# Mutating a nanobody against V-type ATP synthase subunit F

The target is subunit F of the V-type ATP synthase from a Desulfurococcaceae archaeon, or possibly one domain of it. The site combines a strand, neighbouring helices and loops, and mixes charged and hydrophobic side chains.

Target sequence: MSRLPSKKDVVVIGDLSFINGFKLAGVRRFFEISEGENISELKKELGELLTKLYEDPSVGIIVIQYRFRDLIADKLQKMGREPLVVFVPSSKEASKIDVRDYYLRMIKSYLGVSIEV

Starting nanobody: EVQLLESGGGLVQPGGSLRLSCAASGRPPSKFIMGWFRQAPGKGREFVATINMKFRGMYYGDSVKGRFTISRDNSKNTAYLQMNSLRAEDTAVYYCAAENTDSDGEMDEGDVDYWGQGTQVTVSS

Folding the sequences together gives this model.
Amino acid sequence: MSRLPSKKDVVVIGDLSFINGFKLAGVRRFFEISEGENISELKKELGELLTKLYEDPSVGIIVIQYRFRDLIADKLQKMGREPLVVFVPSSKEASKIDVRDYYLRMIKSYLGVSIEV
Amino acid sequence: EVQLLESGGGLVQPGGSLRLSCAASGRPPSKFIMGWFRQAPGKGREFVATINMKFRGMYYGDSVKGRFTISRDNSKNTAYLQMNSLRAEDTAVYYCAAENTDSDGEMDEGDVDYWGQGTQVTVSS
Repeated sequence: MSRLPSKKDVVVIGDLSFINGFKLAGVRRFFEISEGENISELKKELGELLTKLYEDPSVGIIVIQYRFRDLIADKLQKMGREPLVVFVPSSKEASKIDVRDYYLRMIKSYLGVSIEV
Repeated sequence: EVQLLESGGGLVQPGGSLRLSCAASGRPPSKFIMGWFRQAPGKGREFVATINMKFRGMYYGDSVKGRFTISRDNSKNTAYLQMNSLRAEDTAVYYCAAENTDSDGEMDEGDVDYWGQGTQVTVSS
């Protein structure tokens, strides 16, 4: 059995403000959710996206803005444990900025990337 | 047939910003990804960024992540590349590229269906 690559992508899903916050953390793969989208269509779109990402062997972590959690919770229950899905609040949703910085550092560490603490 | 109409290049100081635009004409790009490649003098074409025009999935090359932002305006069939914190090594001809697909992720140069004419970006003091 060949060894799997040690590096995998992190994908960040959220509104523009949320995903922009992750661009400085070295993330290169994003999906933007527009405000005001029809809830039913958004749920369908997110479900299709998650299916694609779960089938993509290059994806290691999916970061999803916390306020979209309820749209996809049922679908996530039916999916496997990999890639790892993490729900992160935006800076407006978090009471402390440290929560977001904690997840950013954890993501960088998981990726095993050249970014140093 | 799709034509890519590019604009926005120029000369800028290090640390400065530029915004490139690429409008797709000819037919509606309902299943379409757009993006940029760049080519510095004496080098091969390098992937910069892509955006899926349907799902708004965005993908960035390692050399530009955190500094460049790709976006879209589907009412105009236009992609934009906001380039911030520009450096001398960003100097290149930037080529708008498009592929007739609804795939997500990095666009491979060999799979590009349409190319723009290229826009010079020069970063110098």

Residues are numbered sequentially along each chain, with no antibody scheme. All structures and binding outcomes here come from computation, not experiment. Each design mutates the baseline, meaning the best design so far.

1. The first design combines F55W in CDR2 with D104T in CDR3. The starting nanobody has no reliable placement on the target, so the old residues have no contacts to compare. Computed binding goes up sharply, and this becomes the baseline. Trp55 rests against the target's Phe31, Leu49 and Lys52, while Thr104 hydrogen-bonds to target Arg29 and Asp56 and touches Phe31 and Leu53. A larger ring and one less charge plausibly suit this partly hydrophobic patch, though neither mutation is tested alone.

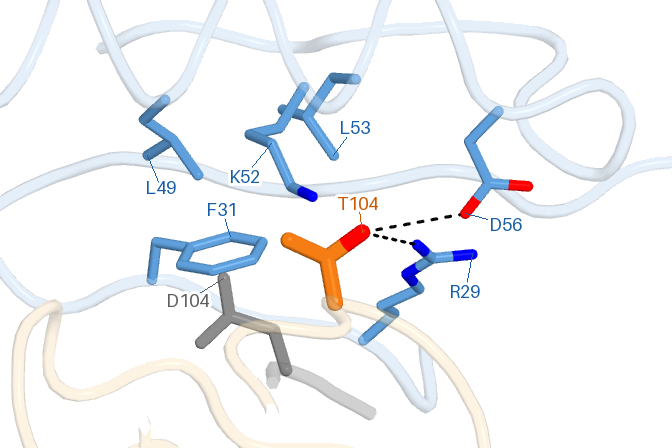
D104T, with the old side chain gray, the new one orange, and target residues including Arg29, Phe31 and Asp56 blue. Each close-up shows one of several predicted models, with close polar atoms joined by dashes; a bond that most other predictions lack is treated as absent in the text.

2. Next come M53W and K54R in CDR2. Met53 has no stable contact, and Lys54 forms a salt bridge with target Glu48. The pair comes out ahead in the prediction and is kept. Arg54 bridges to both Glu45 and Glu48 of the target, and binder Trp55 gains contacts with them, although binder Met58 leaves target Glu32 and Thr104 loses its bond to target Asp56. Trp53 finds no lasting partner, so arginine's broad charged group is the likelier explanation.

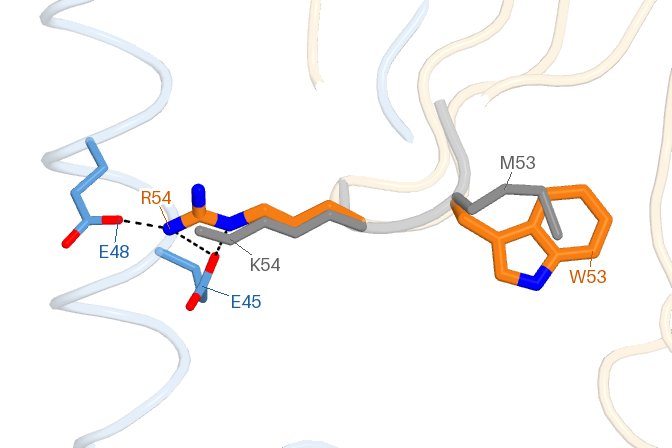
K54R and M53W beside target Glu45 and Glu48.

3. W55I and Y59Q replace two CDR2 aromatics. Trp55 lies against target Phe31 and the helix from Glu45 to Lys52; Tyr59 covers target Arg28 and Arg29, hydrogen-bonding to Asp9 and Arg28. The modelled interface deteriorates badly, and the baseline stands. Ile55 still reaches Phe31 and Glu45 but misses the rest of the helix, while Gln59 engages only Arg29. New polar contacts appear, but apparently cannot replace the lost ring packing.

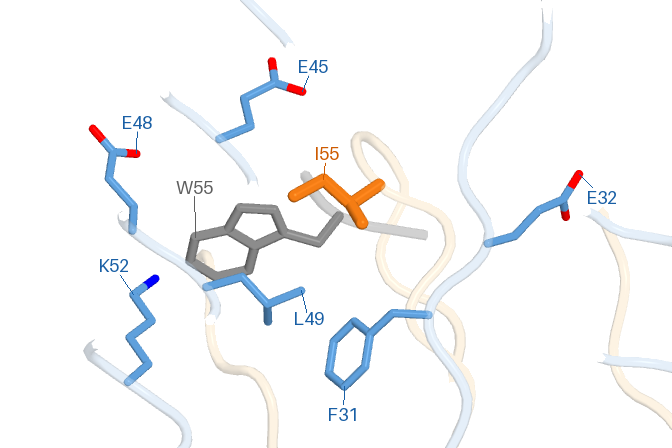
W55I among target residues including Phe31, Glu45, Leu49 and Lys52.

4. In CDR1, P28L and I33V change residues with no consistent target contact. This design is superior by the score and becomes the baseline. Neither new side chain engages the target. Elsewhere, binder Met58 regains target Glu32, and binder Tyr59 loses its bond to target Asp9. An effect on loop shape is possible, but the contacts do not clearly explain the gain.

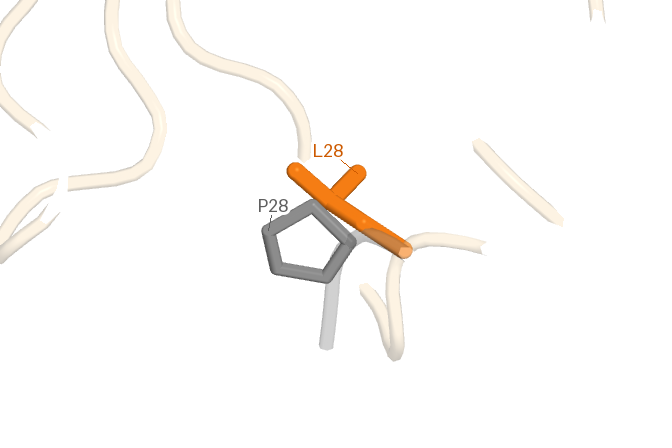
The binder's P28L, with no target residue near enough to draw.

5. T101S and D108L alter two CDR3 residues that lack a stable partner on the target. Computed binding is essentially unchanged, and neither is kept. The replacements also stay unengaged, which probably explains why even exchanging a charge for a hydrophobic group matters little.

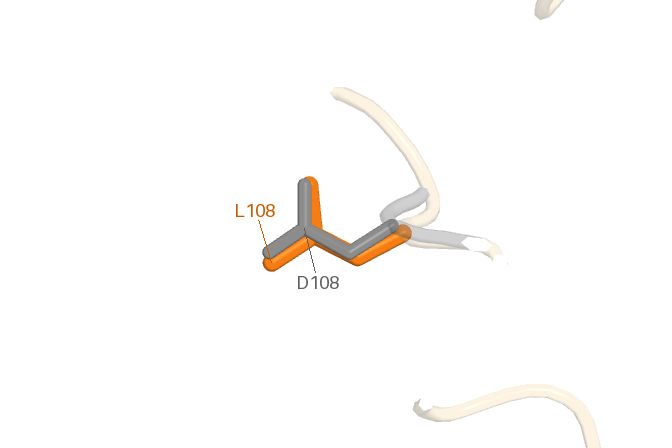
D108L, with no target residue close enough to show.

6. W55Y and R56Y put adjacent tyrosines in CDR2. Trp55 spans target Phe31 and the helix, hydrogen-bonding to Glu45, while Arg56 pairs its backbone with that of target Glu32. The design comes out behind in the prediction and is dropped. Tyr56 preserves the backbone bond, but Tyr55 loses Glu45 and Glu48. Binder Arg54 also loses Glu45, and binder Met58 slips off Glu32. The likely cost is at position 55, where tyrosine offers a smaller ring and no indole NH.

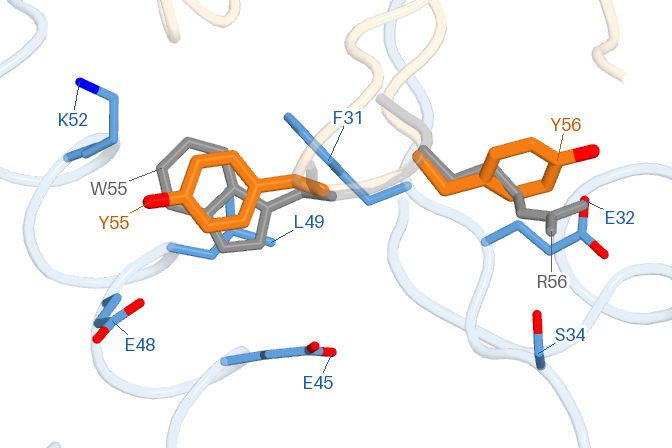
W55Y and R56Y near target Phe31, Glu32, Glu45 and Lys52.

7. S103N and G110D both fall in CDR3, where Ser103 grazes target Lys52 and Gly110 has no regular contact. The pair is predicted to be harmless but brings no gain, so the baseline stays. Asn103 remains just as peripheral and Asp110 finds no partner, suggesting that the interface relies little on either.

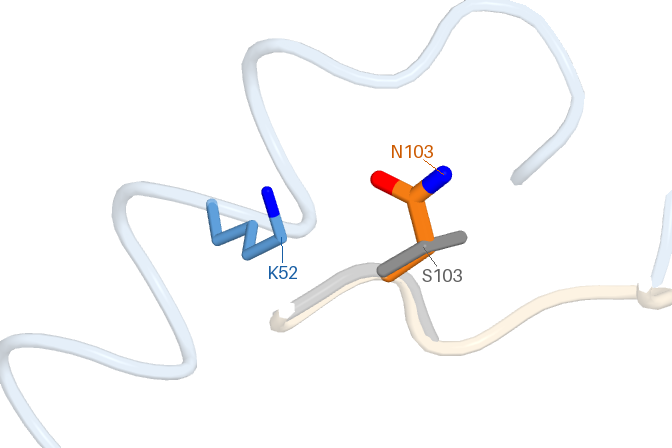
S103N next to target Lys52.

8. N100F is paired with D108L, at CDR3 positions that hold no steady contact. The prediction stays level, and the baseline is retained. Neither Phe100 nor Leu108 settles on the target; extra hydrophobic surface presumably helps only where it has something to cover.

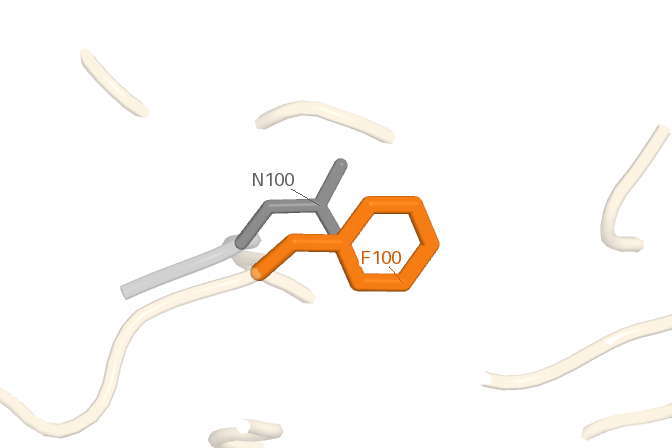
N100F, with no target residue within drawing range.

9. S103N returns, now with D113N. Ser103 only brushes target Lys52, and Asp113 has no persistent contact. Computed binding holds steady, and neither mutation is adopted. The two asparagines reproduce that pattern, so the charge removed probably matters little to this site.

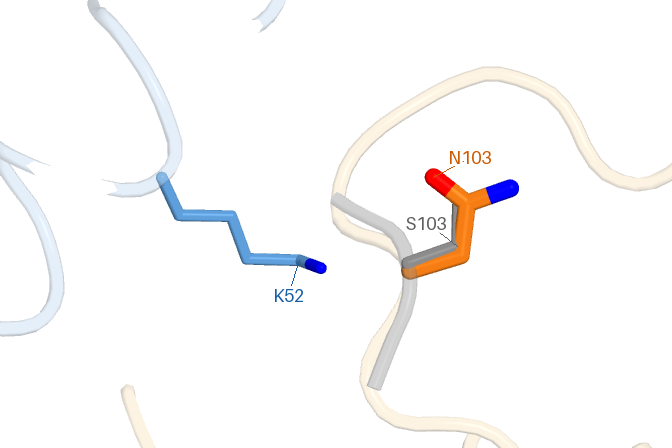
S103N and the target's Lys52.

10. R56Y and Y59P change the CDR2 stretch beside the target strand. Arg56 shares a backbone bond with target Glu32, and Tyr59 lies over target Arg28 and Arg29. The pair is predicted to be very harmful and is discarded. The nanobody no longer has a dependable placement. Proline is the main suspect, since Tyr56 keeps its contacts in design 6, whereas proline restricts the backbone and could disrupt strand pairing.

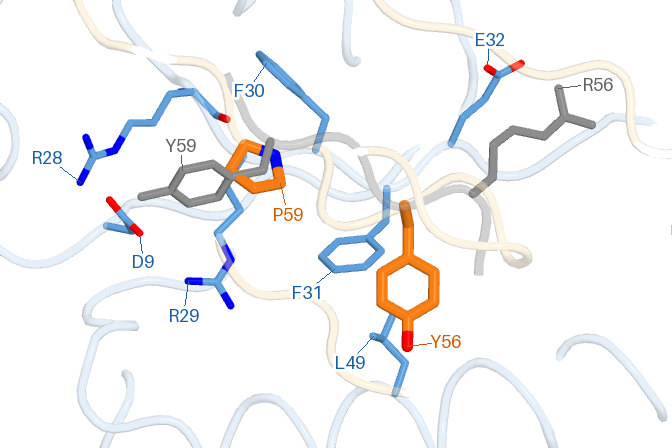
R56Y and Y59P laid onto the baseline's pose, near target Arg28, Arg29 and Glu32.

11. G57D and Y59D add two acids to CDR2. Gly57 lightly touches target Phe30 and Phe31, while Tyr59 contacts the target's Arg28 and Arg29. Computed binding goes down steeply, leaving the baseline in place. There is no trustworthy pose from which to read contacts. Aspartate might seem to suit the arginines, but it cannot cover them as a ring does, and a charge crowded against the phenylalanines is probably costly.

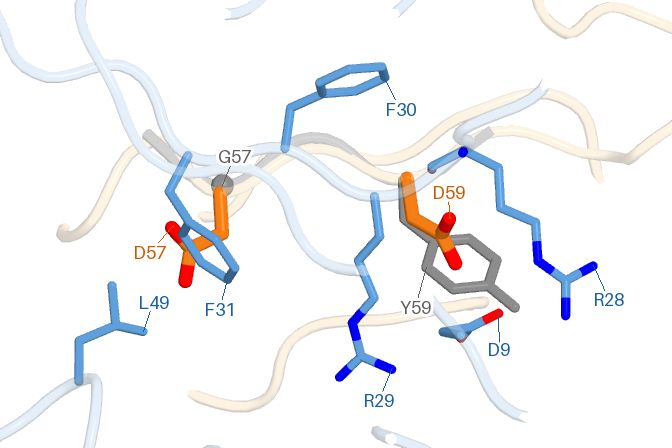
G57D and Y59D overlaid on the baseline's pose, with target Arg28, Arg29, Phe30 and Phe31.

12. Y59M replaces the ring over the target's arginines, and D102E lengthens an acid that forms a salt bridge with target Lys52. The design roughly ties in the prediction and is not carried forward. Met59 rests on Arg29 alone and Glu102 hardly reaches Lys52, while binder Tyr60 and Glu106 gain polar contacts with target Arg28. These may offset the losses, and neither Tyr59 nor Asp102 appears indispensable.

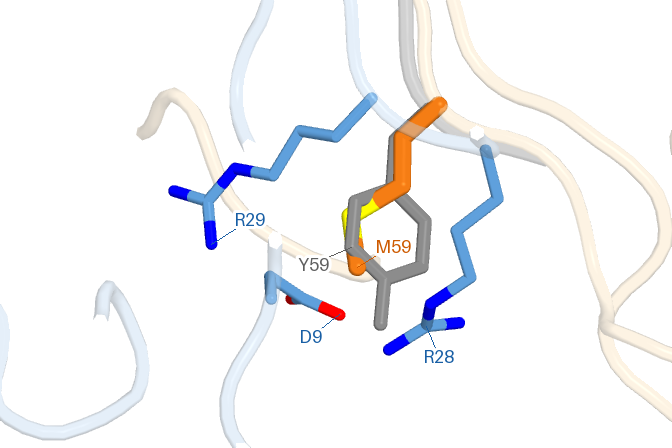
Y59M beside target Asp9, Arg28 and Arg29.

13. G57W and G105W exchange glycines for tryptophans. Gly57 skims target Phe30 and Phe31, and Gly105 skims target Arg29. The result is far inferior by the score and is set aside. Trp105 contacts target Arg29 and Leu53, while Trp57 lies on target Phe31, Leu49 and Lys52. Binder Trp55 loses Phe31 and its bond to the backbone of target Glu45, and binder Arg54 loses its Glu45 bridge. Trp57 seems to compete for a patch that is already filled.

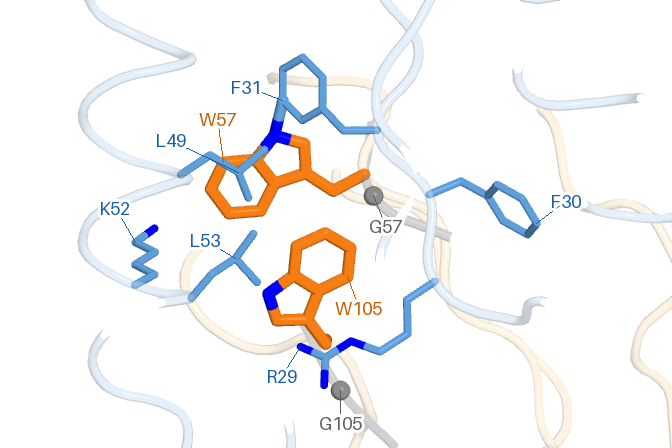
G57W and G105W among target Arg29, Phe31, Leu49, Lys52 and Leu53.

14. T104E and G105E make CDR3 more acidic. Thr104 hydrogen-bonds to target Arg29 and touches Phe31 and Lys52, while Gly105 just reaches Arg29. The modelled interface deteriorates greatly, so the baseline remains. Glu104 gains a salt bridge with Lys52 but gives up the Arg29 bonds, and Glu105 sits near target Asp56. Binder Arg54 and Trp55 each lose a link to target Glu45. Lost hydrogen bonds and repulsion between acids probably outweigh the new bridge.

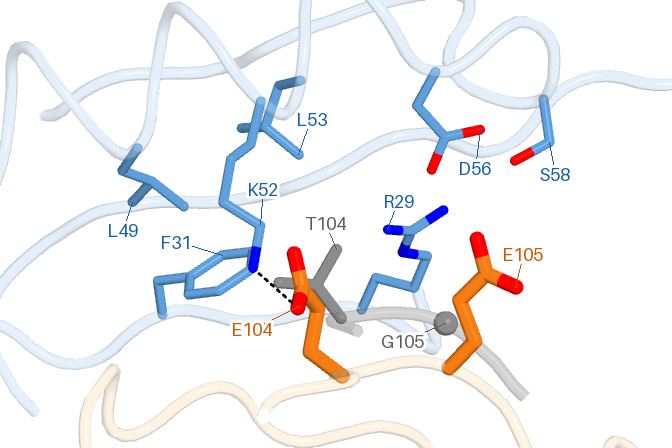
T104E and G105E with target Arg29, Phe31, Lys52 and Asp56.

15. R54Y and R56S replace two CDR2 arginines. Arg54 pairs with target Glu45 and Glu48, and Arg56 lies along target Glu32. This design comes out far behind in the prediction and is not kept. No convincing pose remains. Removing both positive charges opposite these acids is a plausible cause, and since design 6 stays docked without Arg56, Arg54 may matter more.

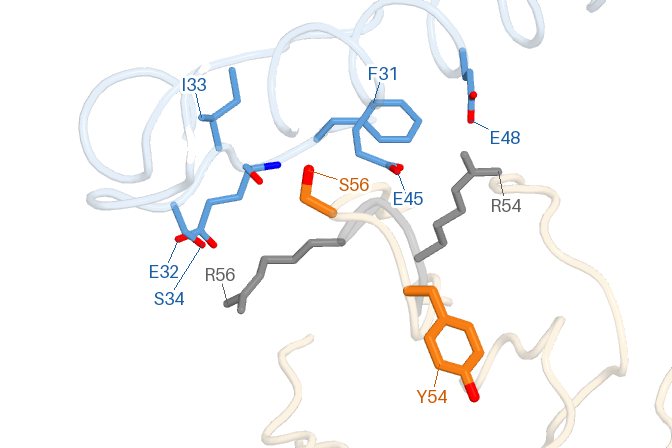
R54Y and R56S placed on the baseline's pose, near target Glu32, Glu45 and Glu48.

16. G57S and T104S introduce serines where Gly57 grazes target Phe30 and Phe31 and Thr104 contacts target Arg29, Phe31 and Lys52. Computed binding goes down a long way, and both are rejected. Each serine touches Phe31, but the Arg29 bonds from position 104 vanish, as do the polar links from binder Arg54 and Trp55 to target Glu45. Even a small side chain at 57 may shift CDR2, or threonine's methyl group may be needed to orient position 104; this pair cannot separate the two.

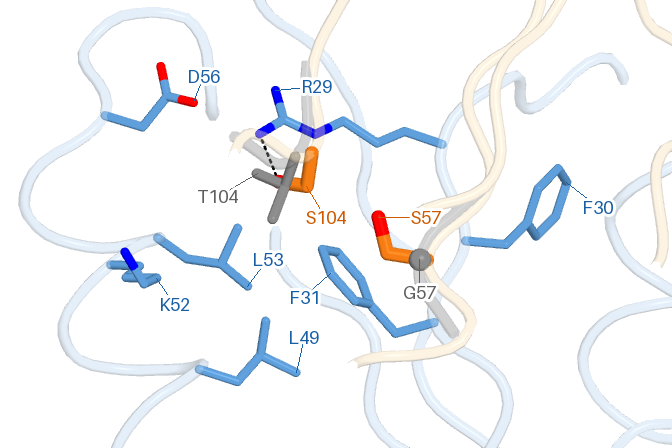
G57S and T104S near target Arg29, Phe30, Phe31 and Lys52.

The best design overall is design 4, which carries P28L, I33V, M53W, K54R, F55W and D104T. It is far ahead of the start in the prediction, with a confidently modelled interface.

Final nanobody: EVQLLESGGGLVQPGGSLRLSCAASGRLPSKFVMGWFRQAPGKGREFVATINWRWRGMYYGDSVKGRFTISRDNSKNTAYLQMNSLRAEDTAVYYCAAENTDSTGEMDEGDVDYWGQGTQVTVSS

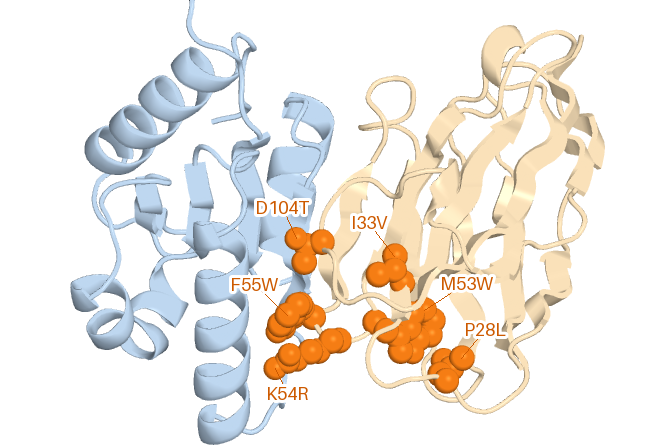
The final complex, with the target pale blue, the binder pale orange, and side chains that differ from the start as orange spheres.

For this target, the predictions favor an interface built around the binder's CDR2. Arginine at 54 reaches target Glu45 and Glu48, and tryptophan at 55 covers target Phe31 and the adjoining helix. The backbones of binder Arg56, Met58 and Tyr60 pair with target Glu32, Phe30 and Arg28, with glycine preferred at binder position 57. Position 59 accepts tyrosine or methionine, both able to lie against target Arg29. In the framework, Asp62 and Lys65 add contacts around target Arg28, though neither is varied.

In CDR3, the predictions favor threonine at 104, bonding to target Arg29 while touching Phe31; the salt bridge from binder Asp102 looks more negotiable. Because the mutations come in pairs, the cautions are inferences. The models argue against smaller side chains at binder position 55, adding a side chain at 57, proline or aspartate at 59, acids at 104 and 105, and removing both positive charges at 54 and 56.